Side-chain swaps in a minibinder against a bacterial DUF3052 protein

The binder covers a surface of the bacterial DUF3052 domain-containing protein built around valine-rich strands, with charged side chains and hydrophobic patches on the neighboring helices and loops. The binder itself is a helical miniprotein of 68 residues. All structures and binding effects described here are model predictions, and experiments might show something different.

Target sequence: MGAESTCTARFKGKTASGKARLETDVLQFRGGDLRLSIPFDQMSRITARGGTLSVTFQDGTASFDLGTAAPKWVDKIRHPPSRLQKLGAKPEWRVSAIGVDDEAFLAELEHVVASLSIGRVARNSDAIFFGVTNAGELARLEKLKASLKPNGALWIIRPKGRPEISERATMAAGRAAGLVDVKVVAFSETHTAEKFVIPIVRRLGE

Starting binder sequence: DLSRRNPEYRRRVARDFFEANGEDDFSDDTDDEVRRRLYRYMEENLLYDPRNARRFYRLADRLFERFR

A model of the two together, with the target as the first chain:
């Protein structure tokens, strides 16, 4: 879940109460007749003063009364989380990657985690990254789950916007394999990463 | 199973979901999408009866607000 706050916003003489949201690379606001969508890369100035976040961009300056959150939002806009931070990777983890052809991601993983298996799945993995391009590949989920620590996560990495491998298909296949979806993050411009875990009832009963 | 109807277990299930979902505070899900994932997590971990759906999802919404 990205950062979100109910606040008063001001832009071009309009004032509205509504919700501001920090997405991965855009600040959004909706309230009353005021709607803003300000990409981070279009911001020329970002400040927090007296609990007010001020953002200057091509159309002018918008302000958001965020109170004590204002400095935190400045920091998040200037230093957005890395892909590995969004995926929660930890140095002590045993990680497996199957069907993942993103070389930059694999290099990041190898640099950070204690153990990385590529093309094979290690027993007792803390995290498994499973790249798929079609629903037929989801048949492997039950075997992959067997290699996952009870408190581990299986991430399905799939192309965006393809009917042959959809979120509905991954949710259904995950449930059939004894896994439940808990989170989604953007993996890249072309792929989504969906987090699956072993539900607590199955961990207690095993 | 009577243990799955225990109020403490219901809270534990919701807490476990939010620990798995929000540990790093970053996600591309909207609040509505997170709420729907909580529903599915609860459906899998608790005894879900479609005949009691209204009560079930009312509980889910209260836990969502409590732990979000």
């Amino acid at each position: 879940m990205g950062a979100e706050s109910t606040c008063t916003a001001r832009f071009k003489g309009k004032t509205a109460s509504g919700k501001a949201r920090l997405e991965t690379d855009v600040l959004q606001f909706r309230g009353g007749d005021l709607r803003l969508s300000i990409p981070f890369d279009q911001m020329s100035r970002i400040t927090a003063r007296g609990g007010t976040l001020s953002v200057t961009f091509q159309d002018g300056t918008a302000s958001f009364d965020l109170g004590t959150a204002a400095p935190k939002w400045v920091d998040k806009i200037r230093h957005p989380p890395s892909r590995l931070q969004k995926l929660g990777a930890k140095p002590e983890w045993r990680v497996s990657a199957i069907g993942v052809d993103d070389e930059a991601f694999l290099a990041e993983l190898e640099h950070v985690v204690a153990s990385l298996s590529i093309g094979r799945v290690a027993r007792n993995s803390d995290a498994i990254f499973f790249g798929v391009t079609n629903a037929g590949e989801l048949a492997r989920l039950e075997k992959l789950k067997a290699s996952l620590k009870p408190n581990g996560a299986l991430w399905i990495i799939r192309p965006k916007g393809r009917p042959e491998i959809s979120e509905r298909a991954t949710m259904a296949a995950g449930r059939a394999a004894g896994l439940v979806d808990v989170k989604v993050v953007a993996f890249s411009e072309t792929h989504t990463a969906e987090k699956f875990v072993i539900p607590i009832v199955r961990r207690l009963g095993e | 199973d009577l243990s799955r109807r225990n109020p403490e277990y219901r809270r534990r299930v919701a807490r476990d979901f939010f620990e798995a979902n929000g540990e790093d505070d970053f996600s591309d899900d909207t609040d509505d999408e997170v709420r729907r994932r909580l529903y599915r997590y609860m459906e899998e971990n608790l005894l879900y009866d479609p005949r009691n759906a209204r009560r079930f999802y009312r509980l889910a919404d209260r836990l969502f607000e409590r732990f979000r």

The binder meets the target with its first two helices and the loop between them. Each mutant is made from, and compared with, the incumbent, meaning the best design so far.

The loop swap F26D scores level with the starting design, which stays the incumbent. Binder Phe26 rests against target Pro81 and Lys86, and its backbone hydrogen bonds to Lys183. Aspartate only grazes the target, and binder Asp28 loses a hydrogen bond to target Thr24. The aromatic ring apparently contributes less than its packing suggests.

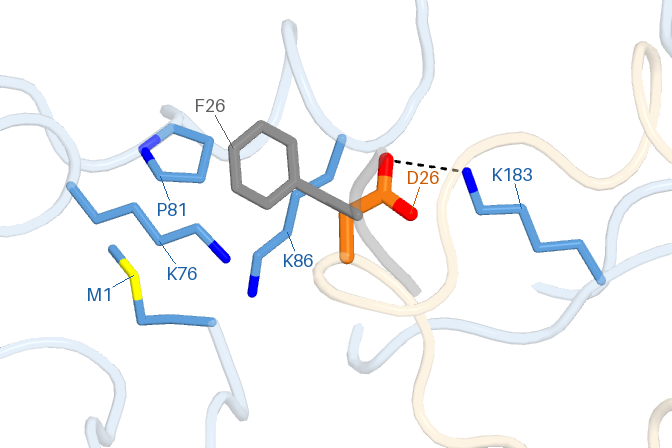
F26D, with the old side chain in gray, the new one in orange, and target Met1, Lys76, Pro81, Lys86 and Lys183 in blue. Here and below, any dashes link polar atoms that lie close in one sampled model; only those that persist from model to model count as bonds in the text.

D24N, in the same loop, scores above the starting design and becomes the incumbent. Binder Asp24 hardly reaches target Lys183, whereas asparagine hydrogen bonds to that lysine and to the backbone of Lys86, and lies against Gly88. An amide can donate hydrogen bonds as well as accept them, which probably suits this site better than a carboxylate that can only accept.

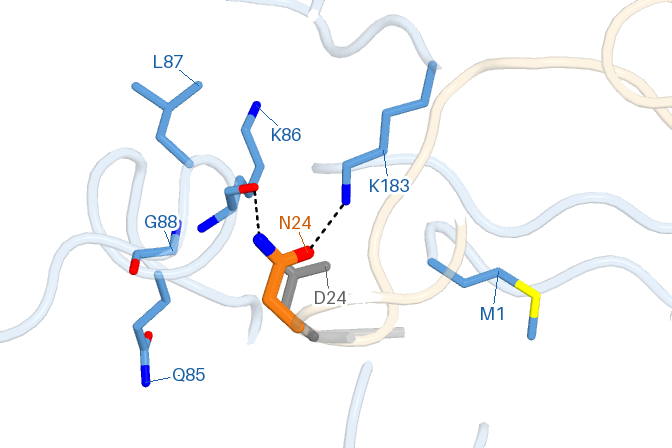
D24N beside target Gln85, Lys86, Leu87, Gly88 and Lys183.

With D28W, the mutant scores far below the incumbent. Binder Asp28 ties the loop to a target strand, pairing backbone to backbone with Val184, touching Val185 and hydrogen bonding to the backbone of Ala186. Tryptophan lies against target Glu23, Thr24 and Pro81 instead, and its loop neighbors lose contacts too. The swap removes a like-charge approach to Glu23, but losing the strand attachment seems to matter much more.

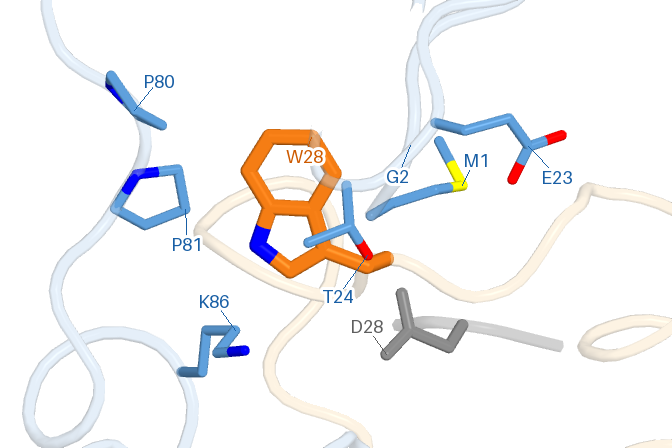
D28W with target Glu23, Thr24, Pro80, Pro81 and Lys86.

F17V, in the first helix, also scores far below the incumbent. Binder Phe17 packs against target Val182 in the middle of the site. The mutant cannot be placed reliably on the target, so its contacts are unknown. Valine is still hydrophobic, but it may be too short to reach, and its branched shape is less favorable in a helix.

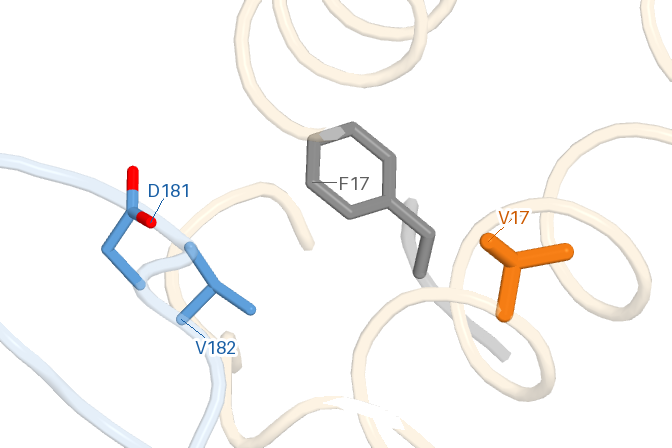
F17V laid onto the earlier design's pose, near target Asp181 and Val182.

The swap N21R, at the end of the first helix, scores above the incumbent and is carried forward with D24N. Binder Asn21 hydrogen bonds to the backbone of target Val182. Arginine keeps that bond, lies along Val182 and Lys183, and adds a hydrogen bond from its own backbone to Lys183. Nearby, binder Ala20 gains contact with target Val197. The likely advantage is a longer side chain that adds packing while preserving the polar link.

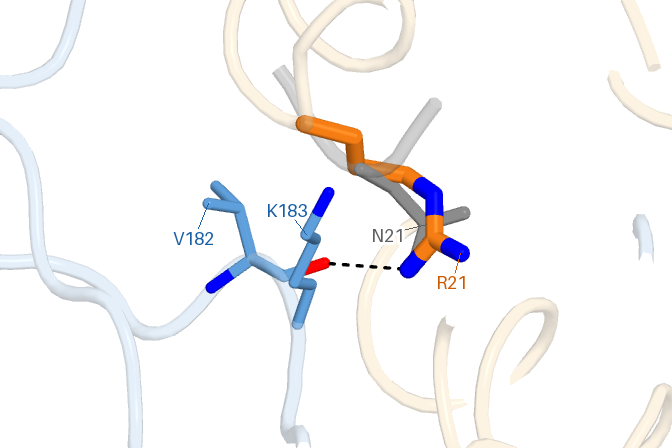
N21R next to target Val182 and Lys183.

D16W scores far below the new incumbent. From the first helix, binder Asp16 touches target Ile200 and forms a salt bridge with Arg203. No dependable arrangement of the complex emerges with tryptophan. A large neutral ring cannot replace the salt bridge, so lost charge, added bulk or both may be responsible.

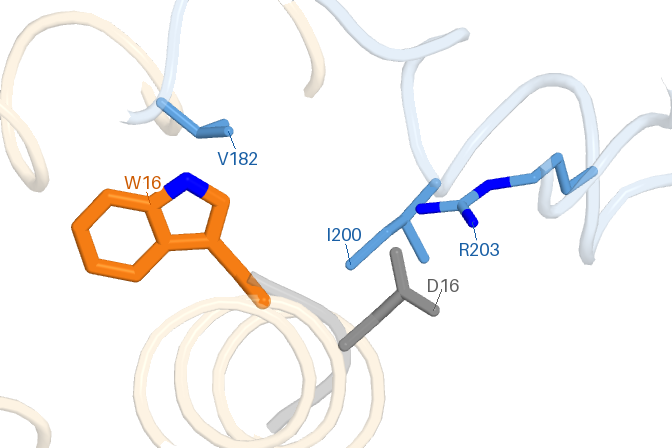
D16W with target Val182, Ile200 and Arg203.

The double mutant Y9F+Y41K falls far below the incumbent. Binder Tyr9, in the first helix, only brushes target Ile200 and Val201. Binder Tyr41, in the second, sits against target Val180 and Pro199 and hydrogen bonds to Arg203 and the backbone of Ile200. The mutant's position on the target is uncertain. Y41K is the likelier cause, since it removes a well-connected ring and could put a positive charge near Arg203, but neither swap is tested alone.

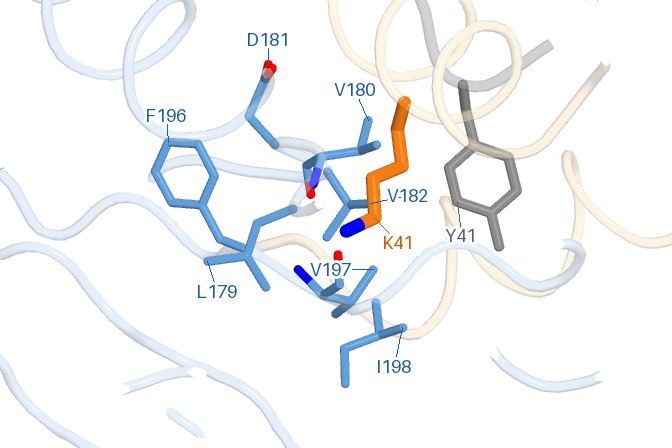
Y41K laid onto the earlier design's pose, with target Val180, Asp181, Val182, Val197 and Ile198.

G22Q, just past the first helix, gives a mutant that scores far below the incumbent. Binder Gly22 makes only glancing contact with target Lys183 and Lys195, and the mutant has no trustworthy bound structure, so contacts do not explain the drop. Glycine can adopt backbone angles that are costly for other residues, and the turn into the loop may need them.

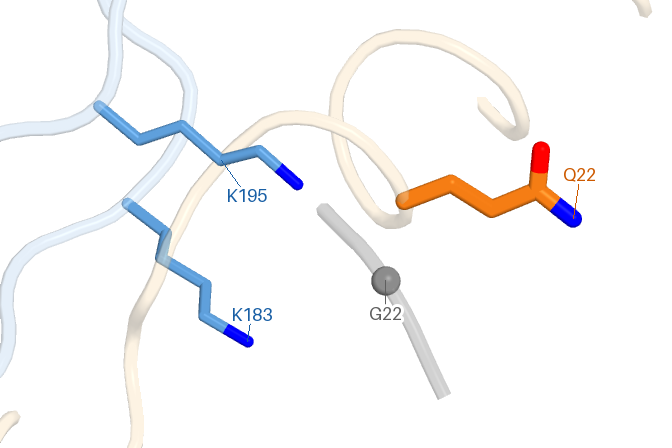
G22Q laid onto the earlier design's pose, near target Lys183 and Lys195.

Together, the loop swaps S27L+D29F score far below the incumbent. Binder Ser27 and Asp29 each hydrogen bond to the backbone of target Val184. In their place, leucine leans on target Glu23 and phenylalanine on Val184, while the intervening binder Asp28 loses its backbone pairing with Val184. Hydrophobic side chains cannot satisfy a strand's exposed polar groups, which plausibly explains the loss, although the share of each swap is unknown.

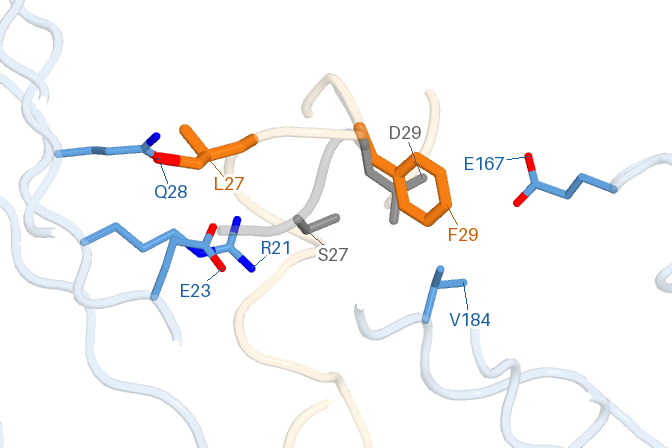
S27L+D29F, with the old binder laid onto the new pose, near target Glu23, Glu167 and Val184.

D16E+A20D, both in the first helix, likewise scores far below the incumbent. Glutamate retains the contact of binder Asp16 with target Ile200 but loses the salt bridge to Arg203, despite having the same charge. Binder Ala20 touches target Val197 and hydrogen bonds through its backbone to Lys195, whereas aspartate scarcely meets either. Polar contacts from binder Asp29, Arg37 and Tyr41 also disappear. A longer acid at 16, a charge beside valines at 20, or the combination could be unsettling the interface.

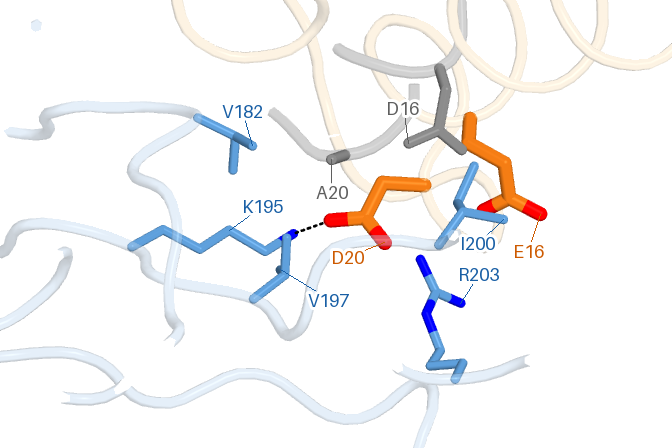
D16E+A20D with target Val182, Lys195, Val197, Ile200 and Arg203.

In the third helix, F64W scores about even with the incumbent and is not kept. Neither ring makes lasting contact with the target. Binder Phe26 gains a backbone hydrogen bond to target Lys183, and binder Tyr41 gains contact with target Val182, without evident benefit.

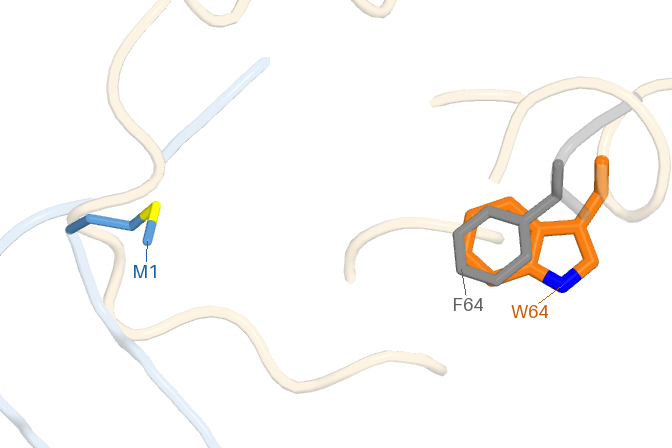
F64W, shown with target Met1.

The charge reversal R37D scores far below the incumbent. Binder Arg37 reaches from the second helix to form salt bridges with target Glu167 and Asp181, and lies along Val182 and Lys183. Aspartate loses these interactions and brings its negative charge close to Asp181. Replacing attraction with repulsion at this acidic patch is the probable cause, along with the lost packing.

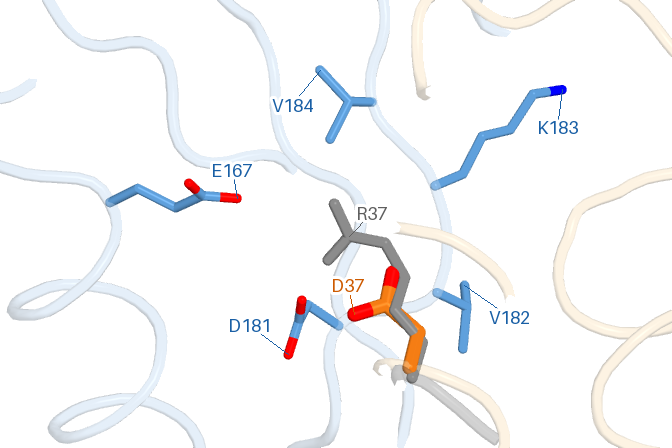
R37D facing target Glu167, Asp181, Val182, Lys183 and Val184.

A20L scores on a par with the incumbent, so alanine stays. Leucine repeats what binder Ala20 does, touching target Val197 and hydrogen bonding through its backbone to Lys195. This first-helix position seems to have room for a larger hydrophobic side chain but gains nothing from it.

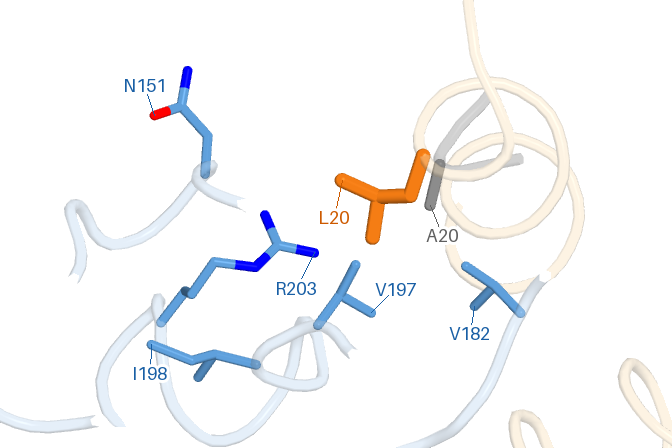
A20L among target Asn151, Val182, Val197, Ile198 and Arg203.

E44D, in the second helix, scores neither above nor below the incumbent and is set aside. Binder Glu44 forms salt bridges with target Arg175 and Arg202 and touches Val180. The shorter aspartate keeps only the bridge to Arg175. That pairing may be sufficient, or changes elsewhere may compensate, including a new salt bridge from binder Glu23 to target Lys90.

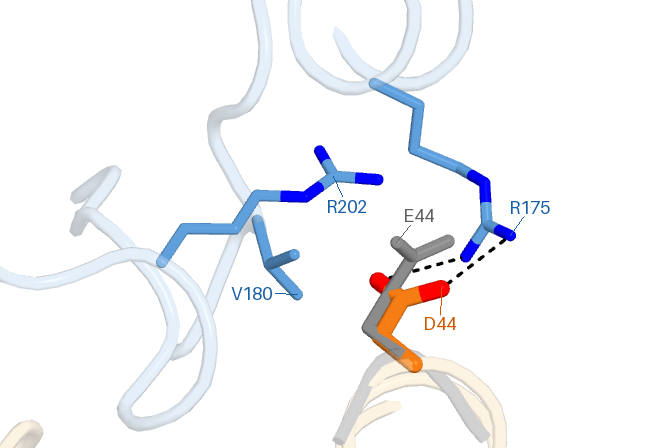
E44D with target Arg175, Val180 and Arg202.

The mutant F26D+L46G scores above the incumbent and replaces it. Binder Phe26 lies against target Lys76, Pro81 and Lys86, and aspartate keeps the packing with Pro81 and Lys86. Binder position 46, in the loop after the second helix, has no persistent target contact as leucine or glycine. Binder Tyr41 gains contact with target Val182, but it also does so in the neutral F64W mutant, so the contacts offer no clear explanation.

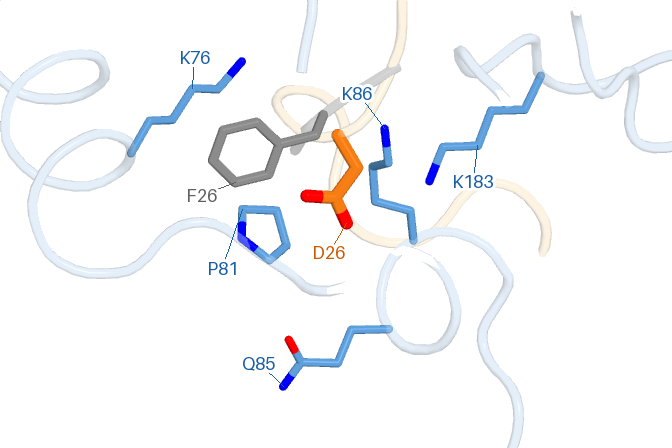
F26D beside target Lys76, Pro81, Gln85, Lys86 and Lys183.

The reverse swap D26F, with Gly46 retained, scores level with the incumbent, which keeps its aspartate. Both side chains rest against target Pro81 and Lys86. Elsewhere, binder Asp25 gains a backbone hydrogen bond with target Met1, and binder Arg40 comes near the like charge of target Arg175. Since exchanging phenylalanine and aspartate is neutral in either direction, L46G probably accounts for the preceding gain, perhaps by easing the turn out of the second helix.

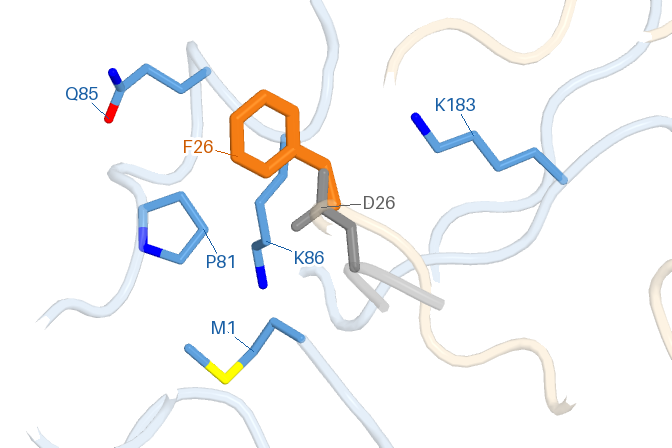
D26F beside target Met1, Pro81, Gln85, Lys86 and Lys183.

The best design overall carries D24N+N21R+F26D+L46G. It scores far above the starting design, and its interface is predicted with confidence.

Final binder sequence: DLSRRNPEYRRRVARDFFEARGENDDSDDTDDEVRRRLYRYMEENGLYDPRNARRFYRLADRLFERFR

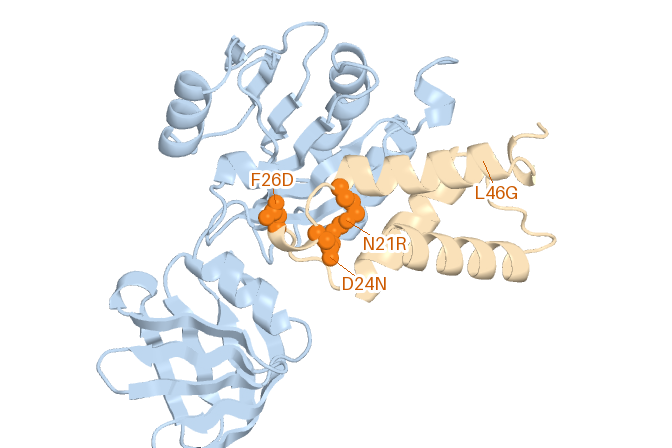
The whole final complex, with the target in pale blue, the binder in pale orange and the side chains that differ from the start as orange spheres.

Against this target, the predictions favor a binder that covers the hydrophobic surface and pairs with the charges around it. Aromatic rings at binder positions 17 and 41 cover target Val182, Val180 and Pro199. Binder Asp16 meets target Arg203, binder Arg37 meets target Glu167 and Asp181, and either acid at position 44 serves for target Arg175. Binder Arg12, Arg40, Glu43 and Asn45 also contact the target, but their importance is untested.

The predictions also favor hydrogen bonds to the target's exposed backbone, made by arginine at binder position 21, asparagine at 24 and small polar residues from 27 to 29. Glycine is preferred at 22 and probably at 46, while positions 20, 26 and 64 tolerate the single swaps tried. The changes to avoid, for predicted binding, are bulky hydrophobic residues in the strand-binding loop segment, a tryptophan at 16, a valine at 17 and an acid at 37. Lysine at 41, glutamate at 16 and aspartate at 20 are suspect as well, though each appears only in a double mutant.